Nanobody changes against a PepSY domain-containing protein

The target, a PepSY domain-containing protein: MKTLTTLLAALTMVMATCVTQARGIDPQEVLRLSDAGTLQTSERLDAKALSKHPGASIIGTQLKNIYGRYVYNVELRDAQDIEWVLELDAATGQVYRNHQDN

The starting nanobody: QVQLQESGGGLVQAGGSLRLSCAASGRTFSIAAMGWFRQAPGKEREFVAAINTNDGSTNYADSVKGRFTISRDNAKNTVYLQMNSLKPEDTAVYYCAALSISSGGSFEVYWGQGTQVTVSS

In silico complex, binder last:
Amino acid sequence: MKTLTTLLAALTMVMATCVTQARGIDPQEVLRLSDAGTLQTSERLDAKALSKHPGASIIGTQLKNIYGRYVYNVELRDAQDIEWVLELDAATGQVYRNHQDN
Amino acid sequence: QVQLQESGGGLVQAGGSLRLSCAASGRTFSIAAMGWFRQAPGKEREFVAAINTNDGSTNYADSVKGRFTISRDNAKNTVYLQMNSLKPEDTAVYYCAALSISSGGSFEVYWGQGTQVTVSS
Repeated sequence: MKTLTTLLAALTMVMATCVTQARGIDPQEVLRLSDAGTLQTSERLDAKALSKHPGASIIGTQLKNIYGRYVYNVELRDAQDIEWVLELDAATGQVYRNHQDN
Repeated sequence: QVQLQESGGGLVQAGGSLRLSCAASGRTFSIAAMGWFRQAPGKEREFVAAINTNDGSTNYADSVKGRFTISRDNAKNTVYLQMNSLKPEDTAVYYCAALSISSGGSFEVYWGQGTQVTVSS
């Protein structure tokens, strides 16, 4: 029974290691970066996204960390019920992606 | 809306200690992190410390590591900054900040009014 217990412990450590390597958003790090202009506000990023599709409404947003770059993902629905997905650089507001989703 | 109220600032001699408190009120269910910033006269506001309100993970400015400790009372939506071994260069207005993240992933930072900390030689 020692061998089976040892294997289960090792498997648990591997799974925990994989979880800690996941690239996600750490709210305490986002807060650290929110001053001194390191990240633009959601308000400014939302306005930039909306400017690309006048009359649209925001239906979803997500801040992502992709290889050390913060990307703000915005889903819009315009007056014709067309859905748009935009990806903006969260630090600069530069639009990386702007494409129809439906 | 989230409102933040700081307390605990004051005058202290170098080498001394102070504990700052920040109580959050309003729509606090979406607060994902809370923290402290400071601004000395004639300088830009700078980060001091932050804590994740879910898992308690912390982040500190290098200038305060080992001297300052951020902690949280989850039941009261209150964070604390324990400041030990204070130096005159720690003199500043200290601001509490809270990061709100919606279920959709948009974020907003709320700021307190600030509390003065003065460290004399």

The site spans helical target residues P27 to D35, the stretch from Q40 to D46, and strand residues T61, L63 and Y72. The binder's CDR1 and CDR2 meet target P27 and Q28, its framework covers target L31, R32 and D35, and CDR3 reaches from helix to strands. Numbering is sequential along each chain, not by an antibody scheme.

All structures and binding outcomes here come from computation, not measurement. Each round changes the reference, the best design so far, and its variant is dropped unless it becomes the new reference.

Round 1. Binder I101 grazes target P27, while F107 lies against target T41, S42, L63 and Y72. Before I101R/F107S goes on the order sheet, does it hurt binding?

Prediction: Yes, binding suffers badly. No reliable complex emerges. Losing the ring may empty a hydrophobic patch, though the new arginine could also be responsible.

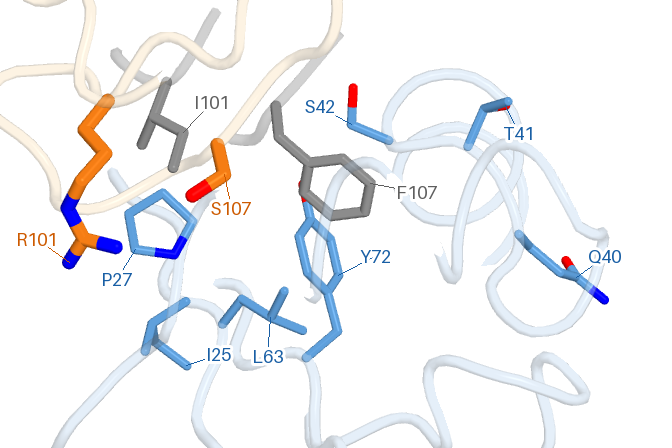
F107S and I101R near target P27, S42, L63 and Y72, with old side chains gray, new ones orange and target residues blue. Throughout, dashed lines are the polar contacts of just the one model drawn; the text counts only contacts that most of the models share.

Round 2. Binder S106 hydrogen-bonds through its backbone to target T61, beside F107; I101 still grazes target P27. What happens with I101M/S106H/F107Y?

Prediction: Binding improves, and this becomes the reference. M101 meets target I25 and V30, H106 rests on target S42 and hydrogen-bonds to D46, and Y107 hydrogen-bonds to the target's Q40 backbone. Binder G104 loses its backbone pairing with target T61. Rings with polar groups plausibly suit this partly polar surface, but no change is isolated.

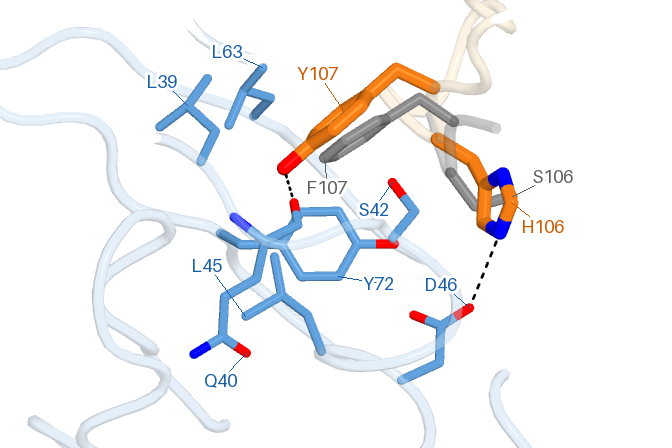
F107Y and S106H with target Q40, S42, D46, L63 and Y72.

Round 3. Binder I51 brushes target Q28, and S103 has no lasting contact. True or false: I51P/S103G would outperform the reference.

Prediction: True, and it becomes the reference. P51 and G103 only skim target Q28 and T61, respectively. Binder M34 gains a backbone hydrogen bond to target Q28 as N52 loses its bond there, and Y107 reaches target V30. Altered backbone flexibility may let the loops settle better.

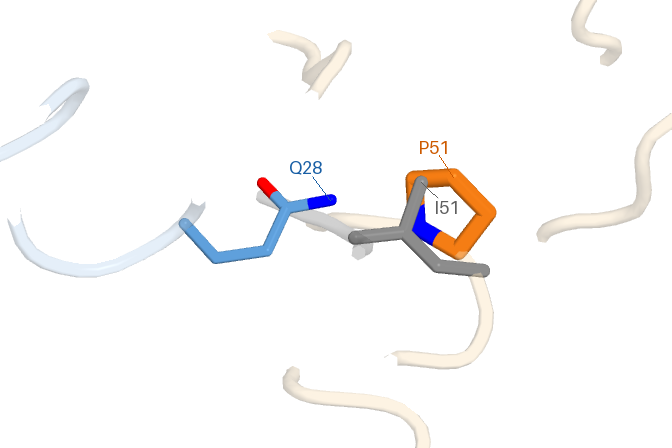
I51P beside target Q28.

Round 4. Binder T53 has no regular partner, while L99 covers target P27, V30 and L31. Quick check on T53H/L99T: gain, loss, or wash?

Prediction: A large loss. The model cannot place the binder reliably. Threonine is probably too short and polar for that hydrophobic helix face, although H53 may contribute.

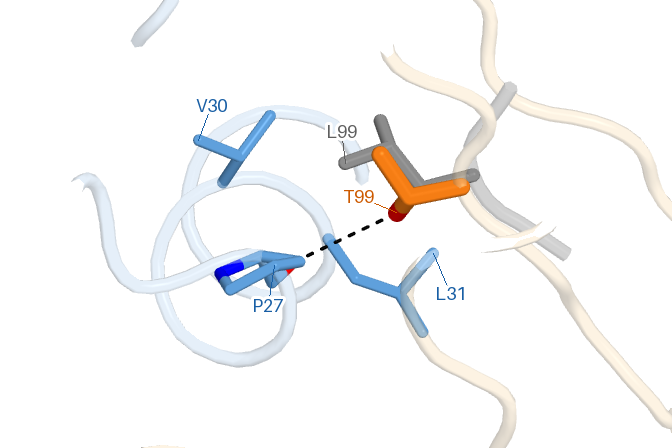
L99T with target P27, V30 and L31.

Round 5. Binder G35 lightly touches target L31, and G105 skims target S42, T61 to L63, and Y72. What does G35F/G105I do to binding?

Prediction: It impairs binding severely, leaving no dependable arrangement. Either glycine may sit where a bulky side chain has no room.

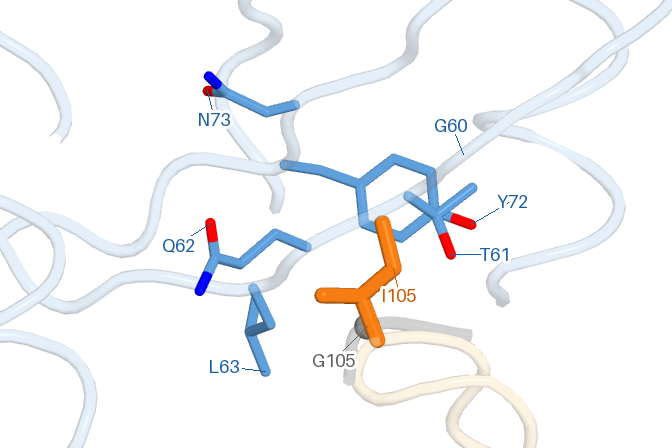
G105I, laid onto the earlier design's pose, near target T61, Q62, L63 and Y72.

Round 6. Binder P51 brushes target Q28; H106 contacts target S42, D46 and T61. Before ordering P51I/H106S, should we expect harm?

Prediction: Yes, binding suffers. S106 keeps only the backbone bond to target T61. Binder N52 and N59 regain bonds to target Q28 and E29, but the M34 bond and Y107's contact with target V30 disappear. This suggests that P51, H106 or both are useful.

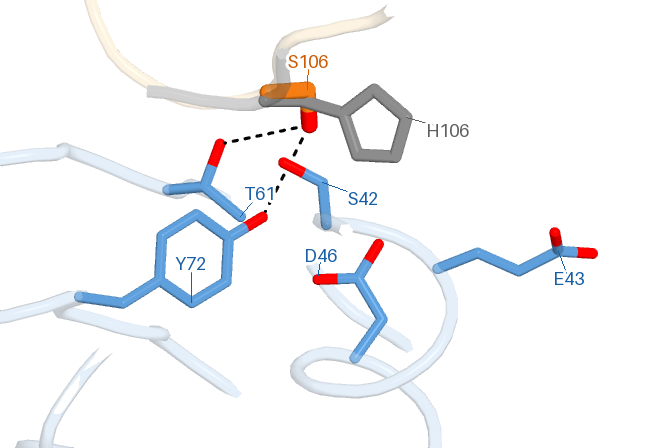
H106S with target S42, D46 and T61.

Round 7. Binder G103 grazes target T61, and G105 skims the target strands. How does binding respond to G103L/G105T?

Prediction: It deteriorates sharply. T105 makes a backbone hydrogen bond to target T61, but L103 finds no stable partner, the binder shifts, and Y107 leaves target V30. This loop may need glycine's compactness or flexibility.

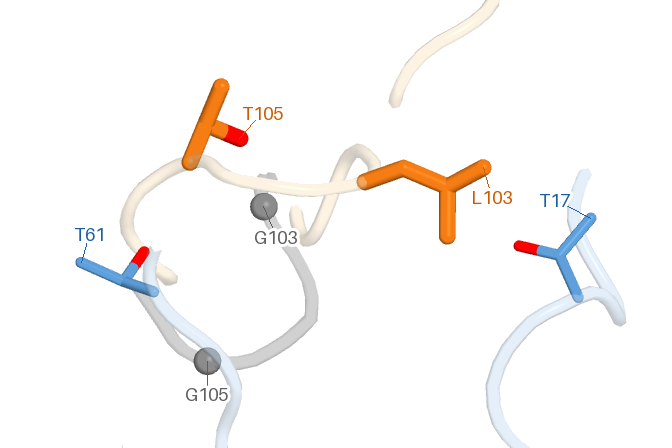
G105T and G103L near target T17 and T61, with the old binder laid onto the new pose.

Round 8. Binder A97 rests on target L31; Y107 lies against target V30, L63 and Y72 and bonds to Q40 and S42. True or false: A97G/Y107R would beat the reference.

Prediction: False, it would fall far short. R107 keeps those hydrogen bonds but loses the packing, and G97 hardly reaches target L31. The binder moves, breaking H106's bond to target T61. Hydrogen bonds apparently cannot replace the lost nonpolar contact.

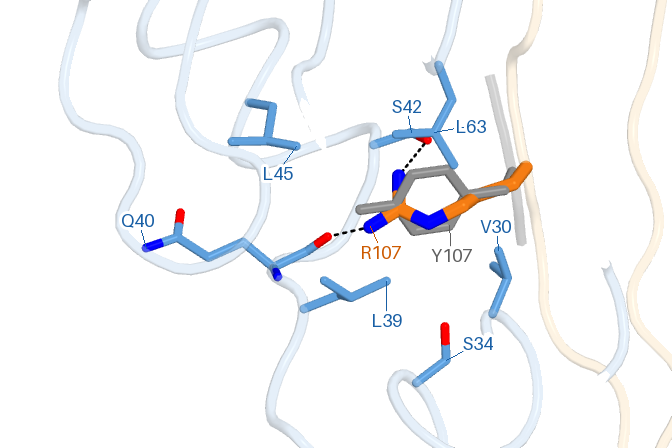
Y107R with target V30, Q40, S42 and L63.

Round 9. Binder A32 sits against target P27, as does L99, which also covers target V30 and L31. Is A32K/L99Q a gain, loss, or wash?

Prediction: A heavy loss, with no trustworthy complex. Both changes bring polar groups to a nonpolar patch, a likely mismatch.

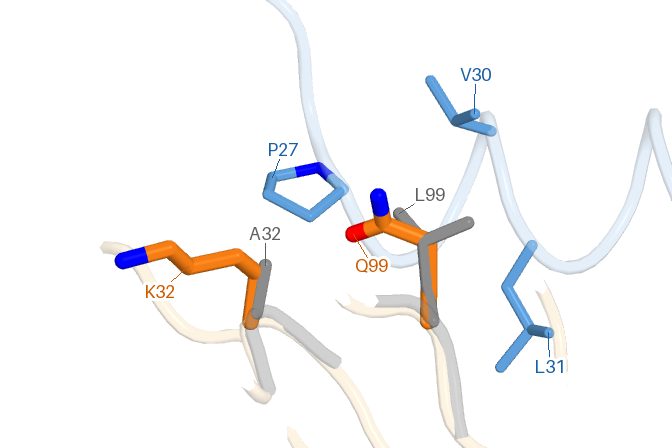
L99Q and A32K, laid onto the earlier design's pose, near target P27, V30 and L31.

Round 10. Binder N59 brushes target R32, and G105 lies close to the target strands. What is the effect of N59Q/G105Y?

Prediction: It impairs binding greatly. Q59 gains a hydrogen bond to target R32, yet Y105 grazes only target T61. As in rounds 5 and 7, a side chain at 105 may prevent a close approach.

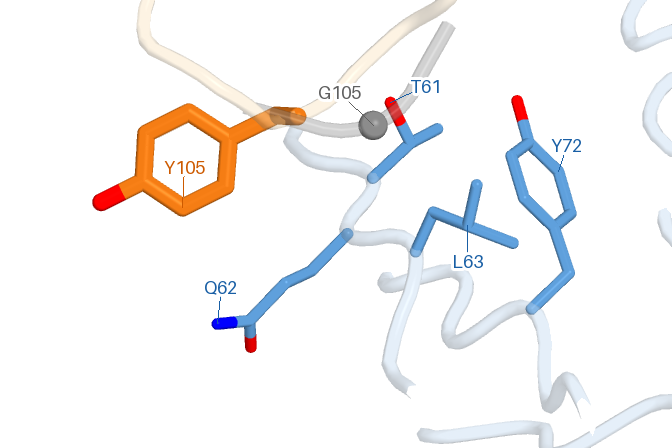
G105Y with target T61, Q62, L63 and Y72.

Round 11. Binder T53 lacks a steady partner, A98 grazes target L31, and H106 contacts target S42, D46 and T61. Before we order T53S/A98P/H106F, does it hurt binding?

Prediction: Yes, severely, and no credible placement is found. Phenylalanine cannot hydrogen-bond to target D46, and proline may distort the base of CDR3; their effects cannot be separated.

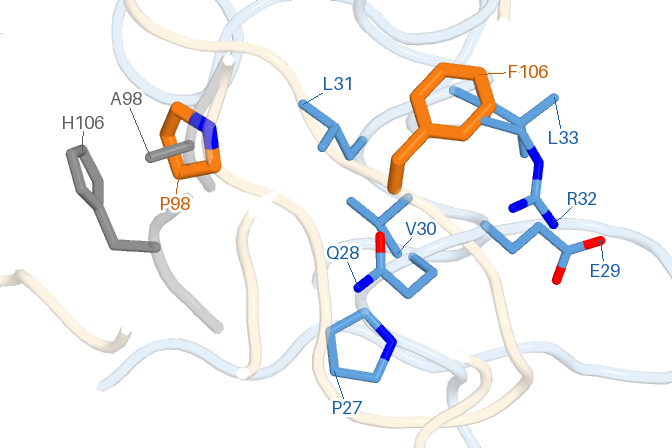
H106F and A98P, laid onto the earlier design's pose, with target P27 through L33.

Round 12. Binder A98 brushes target L31, while Y107 lies against target V30, L63 and Y72 and bonds to the Q40 backbone. What happens with A98L/Y107W?

Prediction: Binding deteriorates greatly. W107 packs broadly, reaching target L45, but lacks the Q40 bond, and L98 has no lasting contact. The binder shifts, losing the backbone bonds from M34 to target Q28 and H106 to target T61. Extra bulk at either position may displace it.

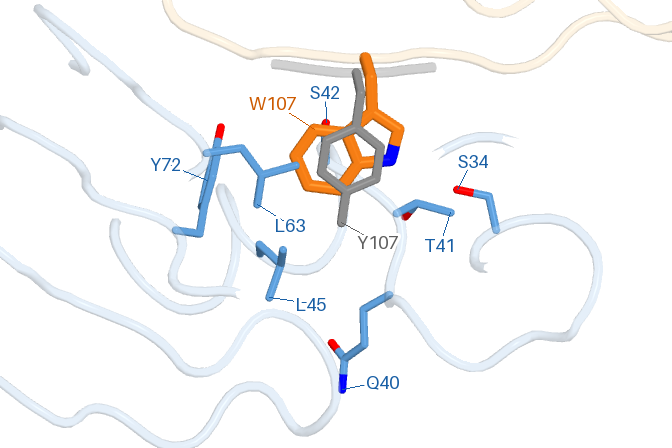
Y107W with target Q40, S42, L45, L63 and Y72.

Round 13. Neither binder D55 nor E108 touches the target consistently. True or false: D55T/E108S would outperform the reference.

Prediction: True, and it becomes the reference. T55 remains unengaged and S108 only grazes target E43, so contacts explain little. Removing negative charge might ease repulsion from target E43 and D46.

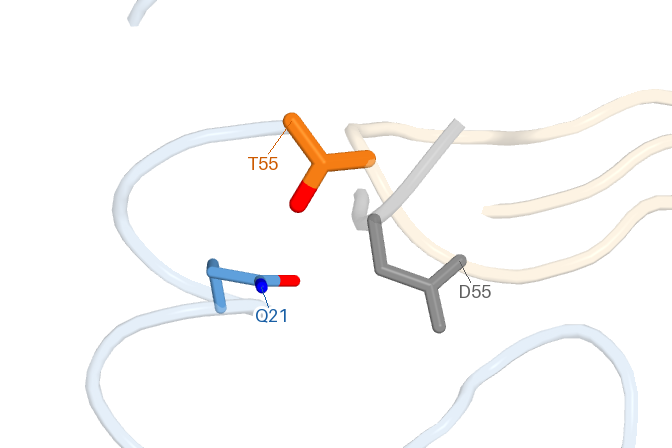
D55T and target Q21, with the old binder laid onto the new pose.

Round 14. Binder N52 grazes target Q28; H106 rests on target S42 and E43 and bonds to D46 and T61. N52L/H106L: gain, loss, or wash?

Prediction: A large loss. L52 has no stable contact, and L106 merely brushes its neighbors. Binder G104 switches its backbone pairing from target L63 to Q62, while M101 leaves target L63 and Y107 leaves target V30. Histidine's polar ring may help hold CDR3 in register.

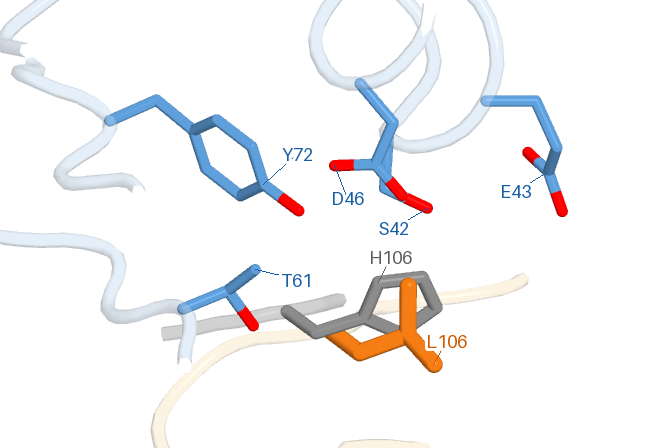
H106L with target S42, E43, D46 and T61.

Round 15. Binder A32 and A50 sit against target P27 and Q28, respectively. How does A32L/A50K affect binding?

Prediction: It impairs binding strongly. Both new residues keep those partners and H106 gains a bond to target Y72, but binder F47 loses target R32. Crowding is possible, though the contacts do not explain so large a drop.

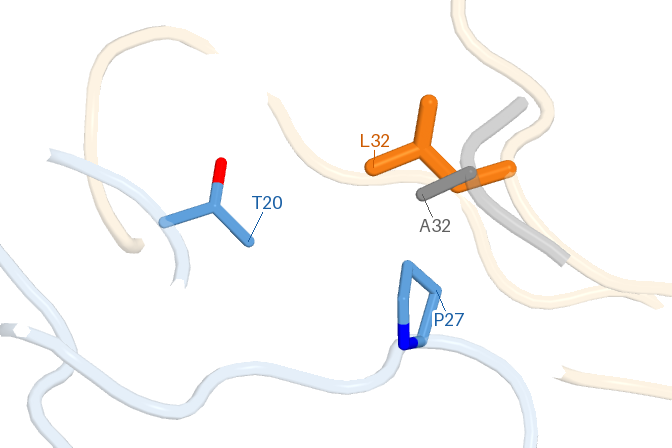
A32L near target T20 and P27.

Round 16. Binder L99 covers target P27, V30 and L31, and G103 grazes target T61. Before L99Y/G103H is ordered, does it hurt binding?

Prediction: Yes, badly; the complex cannot be modelled with confidence. Tyrosine may overfill a space suited to leucine, or histidine may disturb the glycine-rich loop.

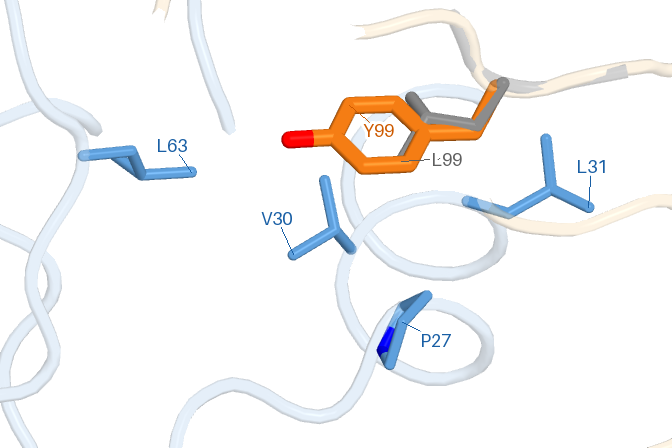
L99Y with target P27, V30, L31 and L63.

The best design carries I51P/D55T/I101M/S103G/S106H/F107Y/E108S, from rounds 2, 3 and 13. It is predicted to bind far better than the start, with a confidently modelled interface.

Its sequence: QVQLQESGGGLVQAGGSLRLSCAASGRTFSIAAMGWFRQAPGKEREFVAAPNTNTGSTNYADSVKGRFTISRDNAKNTVYLQMNSLKPEDTAVYYCAALSMSGGGHYSVYWGQGTQVTVSS

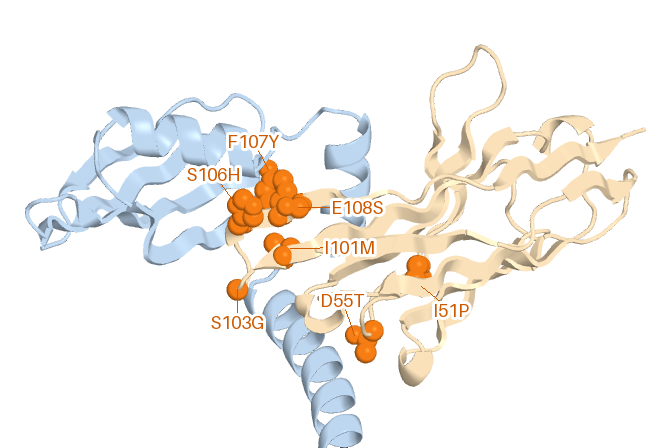
The whole final complex, target pale blue and binder pale orange, with side chains that differ from the start as orange spheres.

What does this target want? The predictions favor nonpolar cover for target P27, V30 and L31, supplied by binder L99, V109, F37 and small alanines at 32, 33 and 97. Binder R45 forms a salt bridge with target D35, with W111 alongside, while F47 covers target R32 and A50 and P51 meet target Q28.

In CDR3, they favor M101 against target L63, G104 pairing with that residue's backbone, a polar ring such as H106 toward target D46, and Y107 combining aromatic packing with a bond to the target's Q40 backbone. Glycines at binder 103 and 105 and neutral residues at 55 and 108 complete the preferred pattern.

They disfavor replacing binder L99 or H106, enlarging positions 32, 103 or 105, and putting serine, arginine or tryptophan at 107. Because changes always came in groups, each single-position preference remains an inference.